# Substitutions in a minibinder against a CRM domain-containing protein

The target is a CRM domain-containing protein from a Gammaproteobacteria bacterium.

Target sequence: MHLSNADKKRFRTIGHKLNPVVIIAQKGLTENIRKEIERALTKQEVIKIKLITCSREDKKAMTEFICGKFGAQCIQSIGHMILLYRSSQKAEPRSS

Starting binder: SEKREIADMIDRFLDLKDQDDEAYDEEIARIIREIVRRLFPDEEFVRKIENMDNLDDILYVLEDNGALSIIMDFLAEVLQ

The two are predicted to dock like this:
Amino acid sequence: MHLSNADKKRFRTIGHKLNPVVIIAQKGLTENIRKEIERALTKQEVIKIKLITCSREDKKAMTEFICGKFGAQCIQSIGHMILLYRSSQKAEPRSS
Amino acid sequence: SEKREIADMIDRFLDLKDQDDEAYDEEIARIIREIVRRLFPDEEFVRKIENMDNLDDILYVLEDNGALSIIMDFLAEVLQ
Repeated sequence: MHLSNADKKRFRTIGHKLNPVVIIAQKGLTENIRKEIERALTKQEVIKIKLITCSREDKKAMTEFICGKFGAQCIQSIGHMILLYRSSQKAEPRSS
Repeated sequence: SEKREIADMIDRFLDLKDQDDEAYDEEIARIIREIVRRLFPDEEFVRKIENMDNLDDILYVLEDNGALSIIMDFLAEVLQ
């Protein structure tokens, strides 16, 4: 399923009620945080993450890094929060 | 209608924020102050937002105290 602008708006409406699944701060994407994000994306197509960064540029860089790492898309970035989307429909996975 | 006007302002705020361009920060802040003025009767809260000039700080306050969620609920109800 392709993520249209209408789908983004729908997911944003769902996402604003979410609590962040993790808070990422100065230590960045630690192994424990990575496990929690993967667990959350396995259960939910949309999750919220709180990023405590020093600048908008740092937030953008961290967001791009996380999205690449988990195969997710950022569908909203407001304040210290981001909403990530990952389809439950599997693409060509690395193995299984 | 007043509800539709407010919903249109919220849509515009989200669309401009989605452009990810600091050139829109001043316009977004103006829109947010107007949304807050129309939706929130608490003059002390409204004045707090109006006295802030950094968009990122404004958005952090709205998110942290639940005001952003109220704004999004309002939009969702109008679109029903």

All structures and changes in binding described here are computed predictions, not measurements.

## Aspartate 73 to serine

Binder Asp73, in helix 5, hydrogen-bonds to target His16. How does a neutral serine compare?

The candidate ranks better and becomes the current lead. Ser73 keeps the hydrogen bond, so the contacts leave the gain unexplained, but the bond evidently needs no charge.

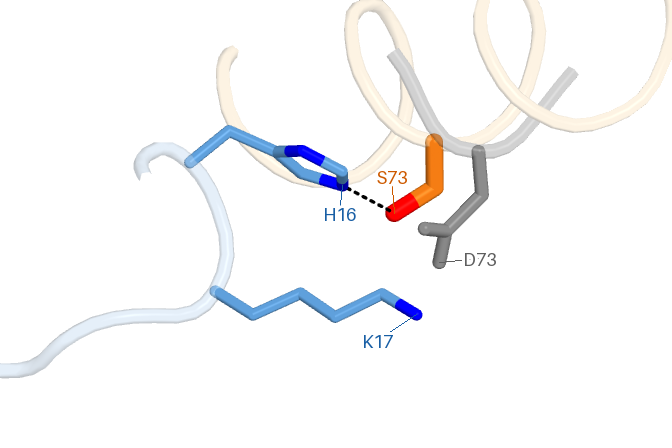
Aspartate 73 to serine beside target His16 and Lys17, with the old side chain gray, the new one orange and target residues blue. In every panel, a dashed line is a polar contact in that particular model; the text follows the consensus of the predictions, so the two can differ.

## Alanine 76 to tyrosine

Also in helix 5, binder Ala76 grazes target Thr13 and His16. What does a large ring do here?

Predicted binding improves, and tyrosine is kept. It packs against target Arg12, Thr13 and His16, probably covering helical surface that alanine cannot reach. Binder Asp11 also gains a salt bridge to target Lys9.

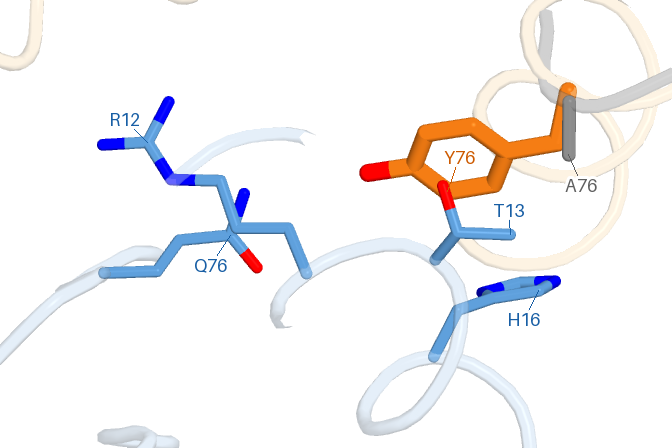
Alanine 76 to tyrosine, with target Arg12, Thr13, His16 and Gln76.

## Lysine 17 to asparagine, leucine 68 to threonine

Binder Lys17, in helix 1, lies near the like-charged target Arg56, while binder Leu68, in helix 5, rests on target Ile78. How do neutral polar replacements fare?

They rank better, and both carry forward. Asn17 hydrogen-bonds to the backbone of target Ser77, while Thr68 only brushes Ile78. Relief of charge repulsion may outweigh the loss of some packing and of the Asp11 salt bridge, though neither substitution is tested alone.

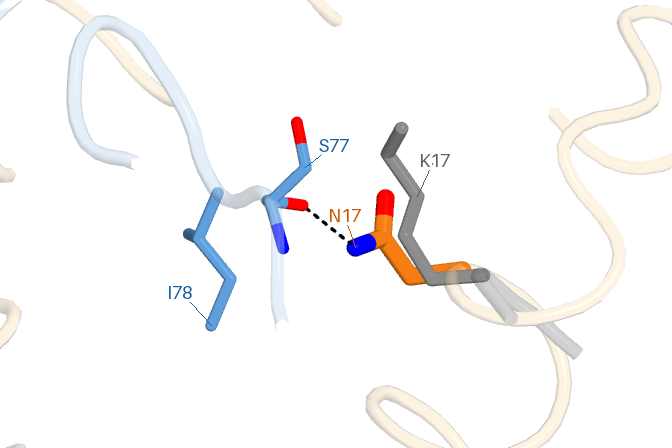
Lysine 17 to asparagine, with target Ser77 and Ile78.

## Aspartate 25 to leucine

Binder Asp25, in helix 2, forms a salt bridge with target Arg56. What if it becomes hydrophobic?

The candidate ranks far worse than the current lead and has no reliable placement on the target. Leucine cannot offset arginine's charge, which suggests that this bridge anchors the complex.

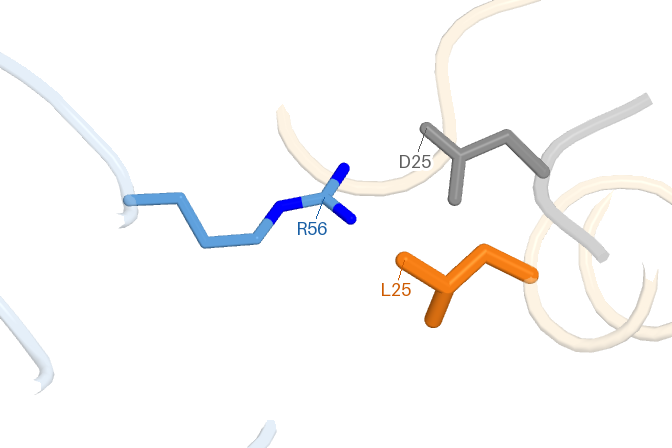
Aspartate 25 to leucine, laid onto the earlier design's pose, with target Arg56.

## Alanine 29 to isoleucine

Binder Ala29, in helix 2, makes no lasting target contact. Does extra bulk matter?

The ranking is about the same, so alanine stays. Ile29 makes no steady contact either, which probably explains the tie.

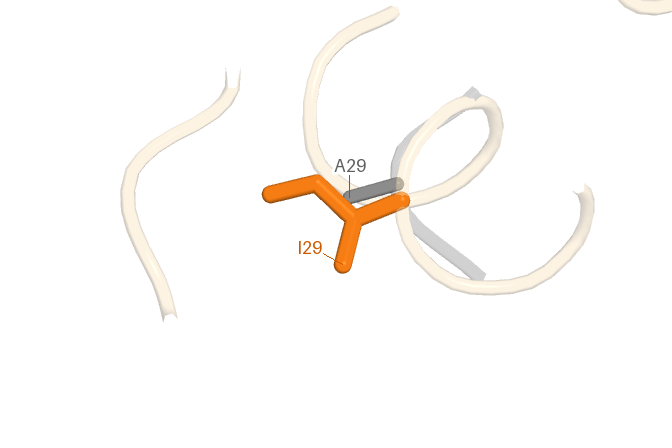
Alanine 29 to isoleucine, with no target residue close enough to draw.

## Glutamate 22 to proline, serine 69 to histidine

Binder Glu22, in helix 2, skims target Arg56, and binder Ser69, in helix 5, skims target His16. What follows from a ring at each position?

Predicted binding hardly moves, and neither is kept. Pro22 remains marginal to Arg56, while His69 packs against His16 with no net benefit to the pair.

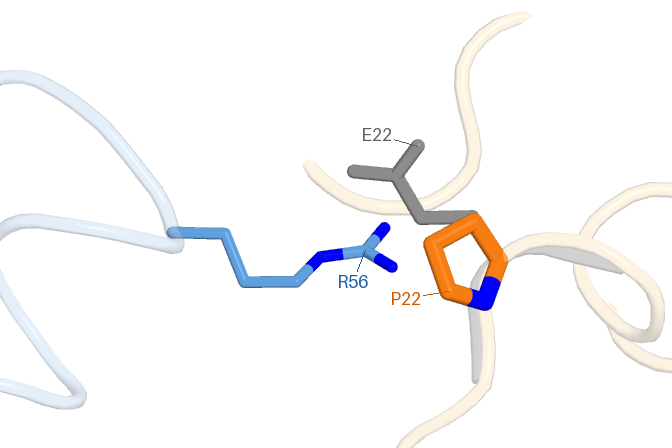
Glutamate 22 to proline, with target Arg56.

## Leucine 59 to isoleucine, serine 69 to histidine

Binder Leu59, in helix 4, lightly touches target Ile78 and Gly79, as Ser69 does His16. How does this pairing rank?

It ranks about level with the current lead, which stays. Ile59 sits much as leucine does. His69 again packs on His16, but binder Glu63 loses its packing on target Met81, perhaps offsetting any gain.

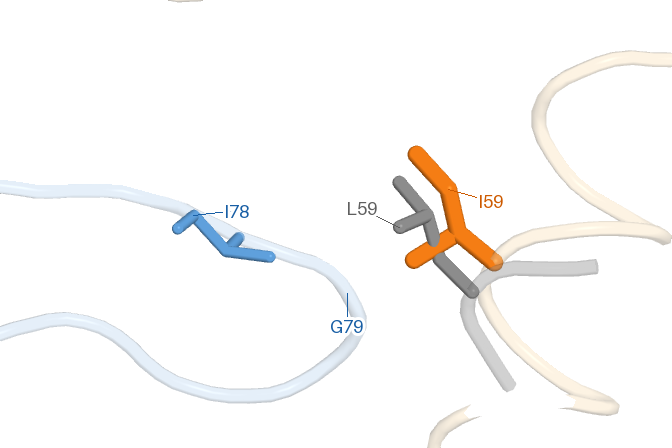
Leucine 59 to isoleucine, with target Ile78 and Gly79.

## Aspartate 18 to threonine, glutamate 22 to threonine

Binder Asp18, in helix 1, makes a salt bridge to target Arg12, and binder Glu22 grazes Arg56. What happens when both turn neutral?

The candidate is predicted to bind far worse, and its docking is uncertain. Losing the Arg12 bridge is the likelier cause, since an earlier candidate tolerates losing Glu22, but the two effects are not separated.

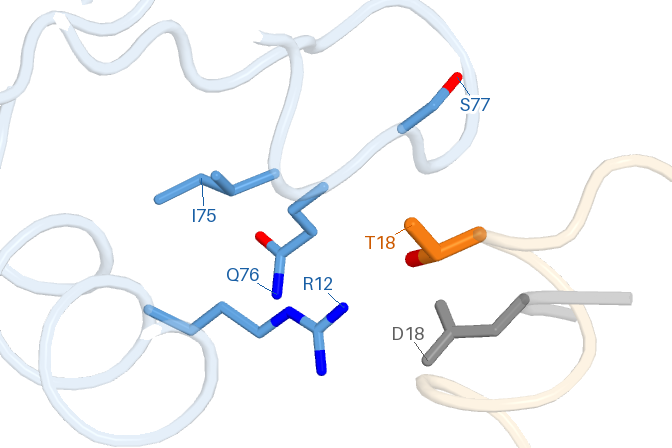
Aspartate 18 to threonine, with target Arg12, Ile75, Gln76 and Ser77.

## Phenylalanine 13 to arginine, leucine 79 to methionine

Binder Phe13, in helix 1, just reaches target Ile78, while binder Leu79, in helix 5, has no steady target contact. What do these substitutions do together?

They rank far worse, leaving no dependable model of the complex. Arginine may be ill suited to hydrophobic Ile78 and an already basic surface, though Met79 could contribute.

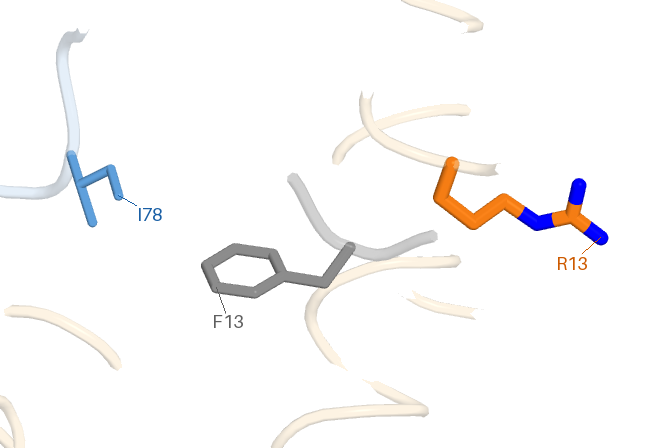
Phenylalanine 13 to arginine, laid onto the earlier design's pose, with target Ile78.

## Leucine 14 to methionine, asparagine 17 to leucine

In helix 1, binder Leu14 brushes target Gln76 and Ile78, and binder Asn17 bonds to the Ser77 backbone. How does a nonpolar pair compare?

This candidate ranks worse. Met14 packs on Gln76 and Ile78, but Leu17 cannot make the backbone bond, and binder Glu63 loses a hydrogen bond to target His80. The added packing apparently fails to repay these losses.

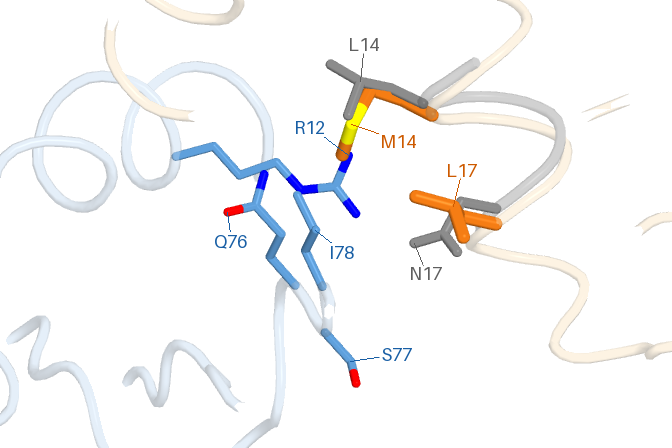
Leucine 14 to methionine and asparagine 17 to leucine, with target Arg12, Gln76, Ser77 and Ile78.

## Serine 69 to histidine, leucine 75 to tyrosine

In helix 5, binder Ser69 grazes target His16, and binder Leu75 has no lasting target contact. What comes of enlarging both?

The pair is predicted to bind better and becomes the current lead. His69 packs on His16, binder Ser73 adds a backbone hydrogen bond to that residue, and Tyr75 makes no steady contact. Earlier His69 candidates only tie, so Tyr75 may help indirectly, but neither earns the credit alone.

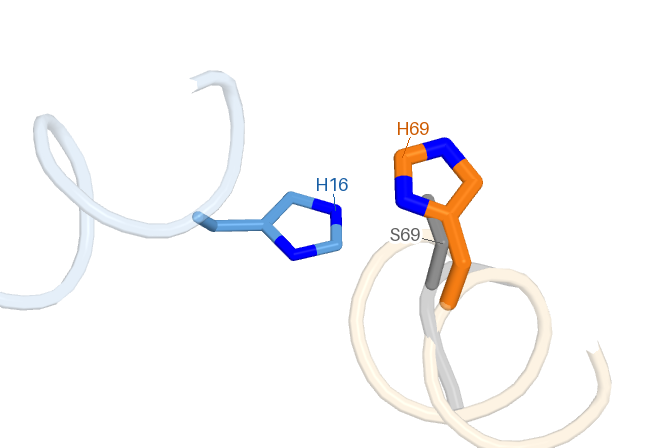
Serine 69 to histidine, with target His16.

## Asparagine 17 to valine, serine 73 to aspartate

Binder Asn17 bonds to the target's Ser77 backbone, and binder Ser73 to target His16. What results from valine and a return to aspartate?

The result ranks worse. Asp73 gains a salt bridge to the target's Lys17 and still bonds to His16, but without the backbone bond. Val17 loses the Ser77 bond, and binder Phe13 no longer packs on Ile78. Either substitution could be responsible.

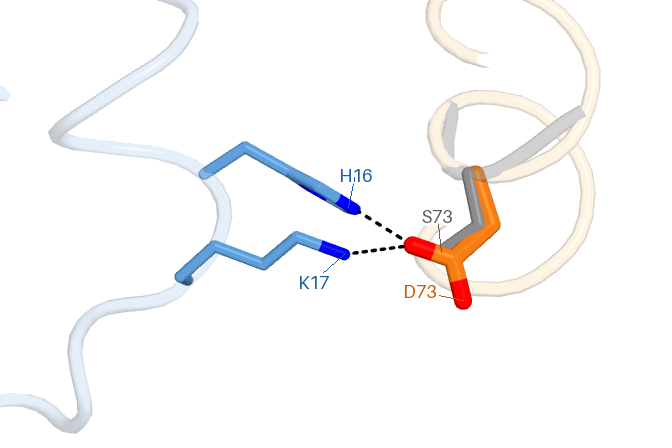
Serine 73 to aspartate, with target His16 and Lys17.

## Asparagine 17 to glutamate, histidine 69 to aspartate

Binder Asn17 bonds to the backbone of target Ser77, and binder His69 lies against target His16. How do acids fare in their place?

They rank far worse, and the binder has no convincing position on the target. Glutamate cannot donate a hydrogen bond as asparagine can, and aspartate lacks a ring for packing; either may matter.

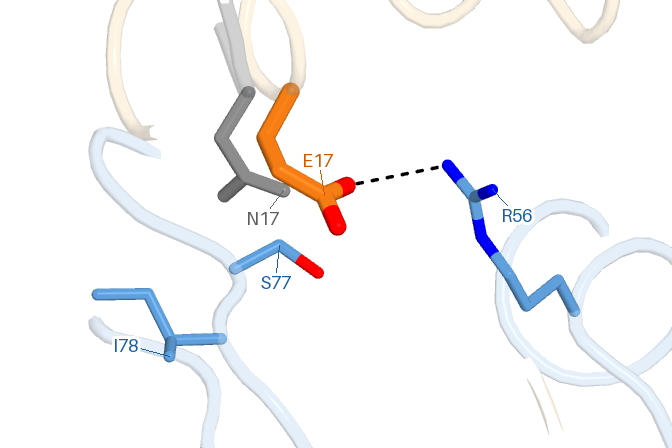
Asparagine 17 to glutamate, with target Arg56, Ser77 and Ile78.

## Histidine 69 to phenylalanine

Binder His69 packs on target His16. Does the kind of ring matter?

Predicted binding is essentially unchanged, and histidine stays. Phe69 packs on His16 too, suggesting that this contact does not need histidine's nitrogens.

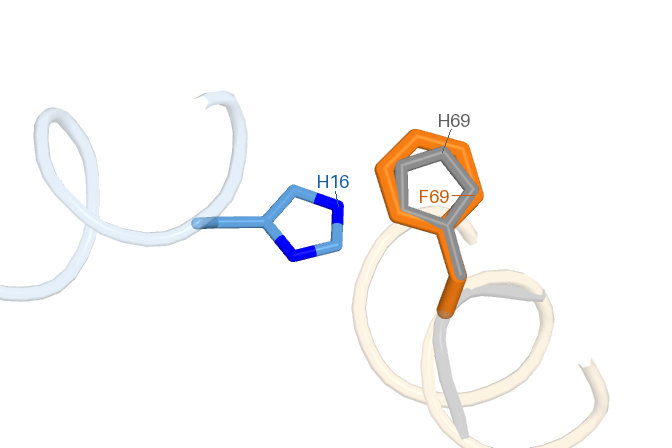
Histidine 69 to phenylalanine, with target His16.

## Leucine 55 to lysine

Binder Leu55, in helix 4, lies at the fringe of target Arg56. What does a positive charge do there?

The candidate ranks about the same and is not adopted. Lys55 puts like charges close together, and binder Asp56 loses its bridge to Arg56. Binder Asp20 switches from target Lys60 to Arg56, which may compensate.

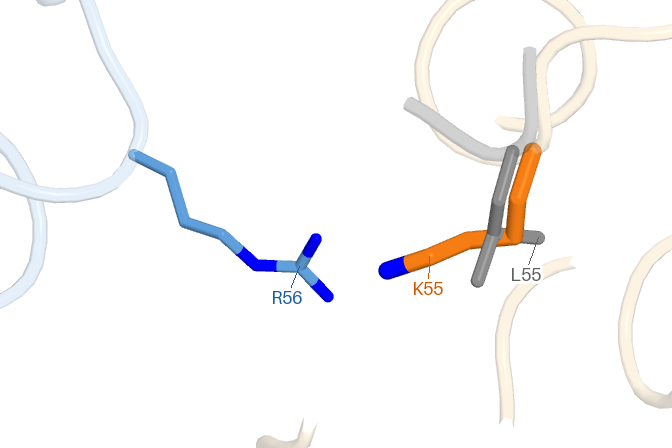
Leucine 55 to lysine, with target Arg56.

## Tyrosine 60 to asparagine, methionine 72 to tyrosine

Binder Tyr60, in helix 4, covers target Gly79 and His80, while binder Met72, in helix 5, packs on target His16. What if one shrinks and the other grows?

Predicted binding is far worse. Asn60 scarcely reaches His80. Tyr72 packs on His16 and Ile78, but binder His69 loses its packing, and binder Glu63 and Ser73 lose backbone hydrogen bonds. Both contact patches seem disturbed, and the blame cannot be divided.

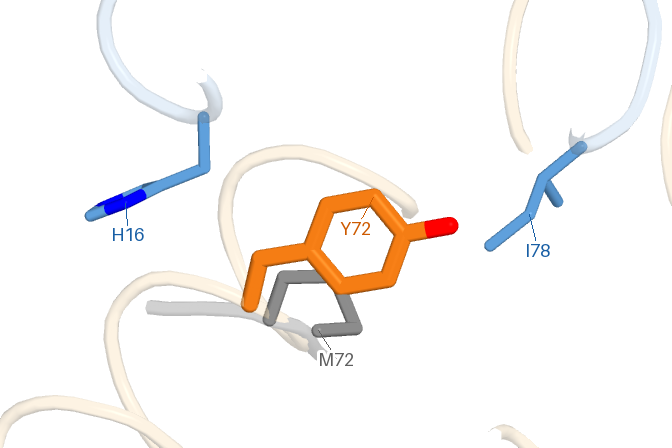
Methionine 72 to tyrosine, with target His16 and Ile78.

## Glutamate 63 to alanine

Binder Glu63, in helix 4, hydrogen-bonds to the backbone and side chain of target His80 and packs on His80 and Met81. What does trimming it do?

The candidate ranks far worse. Ala63 holds no steady contact, so the lost bonds, the lost packing or both probably account for the drop.

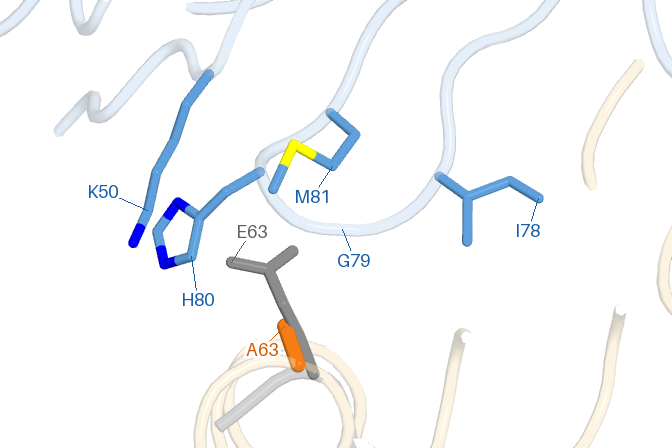
Glutamate 63 to alanine, with target Lys50, Ile78, Gly79, His80 and Met81.

## Leucine 59 to tyrosine

Binder Leu59 grazes target Ile78 and Gly79. How does a larger side chain fare?

It is predicted to bind worse. Tyr59 packs on Gly79, but binder Tyr60 loses that contact, binder Phe13 loses its packing on Ile78, and binder Asp56 trades its Arg56 bridge for a bond to target His80. Although binder Asp20 picks up Arg56, the ring seems to displace useful neighbors.

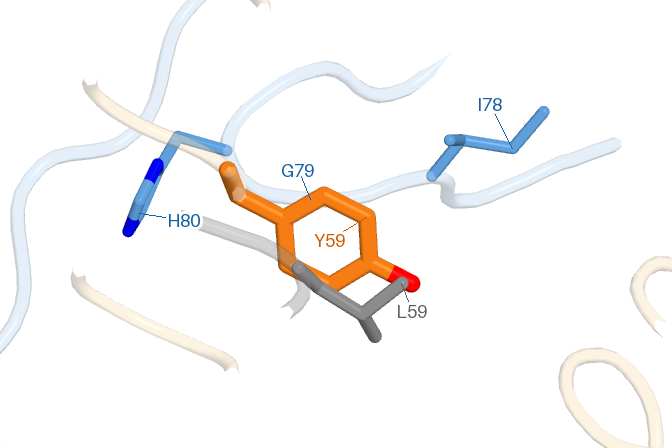
Leucine 59 to tyrosine, with target Ile78, Gly79 and His80.

## Glutamate 63 to methionine

Binder Glu63 both bonds to and packs on target His80, and also rests on Met81. How does a nonpolar side chain of similar length compare?

It ranks far worse. Met63 packs on target Gly79, His80 and Met81 but makes no hydrogen bonds, and binder Ser73 loses its backbone bond to His16. Together with the alanine result, this suggests that glutamate's polar end is what counts.

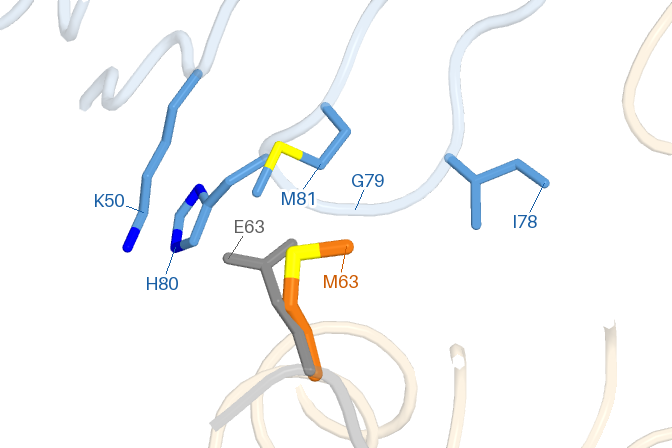
Glutamate 63 to methionine, with target Lys50, Ile78, Gly79, His80 and Met81.

## The final design

The best design carries Asn17, Thr68, His69, Ser73, Tyr75 and Tyr76. It ranks far better than the start, and its interface is predicted with confidence.

Final binder: SEKREIADMIDRFLDLNDQDDEAYDEEIARIIREIVRRLFPDEEFVRKIENMDNLDDILYVLEDNGATHIIMSFYYEVLQ

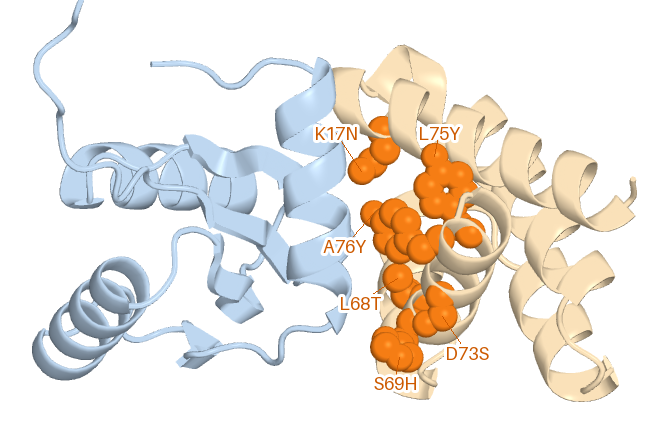
The final complex, with the target pale blue, the binder pale orange and side chains that differ from the start as orange spheres.

## What this target wants

The predictions favor acids facing the target's basic residues: binder Asp18 for Arg12, Asp25 and Asp56 for Arg56, and Asp20 for Lys60. Asp25 has the clearest support, while the Asp20 and Asp56 bridges can rearrange at little predicted cost.

Along the target's strand and loop from Ser77 to Met81, they favor binder Glu63 bonding to His80, neutral Asn17 bonding to the Ser77 backbone, and the rings of Phe13 on Ile78 and Tyr60 on Gly79 and His80. Around target His16, they favor binder Ser73 for hydrogen bonding, with Met72, Tyr76 and a histidine or phenylalanine at 69 for packing.

The predictions argue against nonpolar replacements at binder positions 25 and 63, and against tyrosine at 59. Less certainly, because these come in pairs, they disfavor losing Asp18 or Tyr60, placing arginine at 13, and replacing Asn17 with a nonpolar or acidic residue. Extra packing is favored where it leaves the existing polar contacts intact.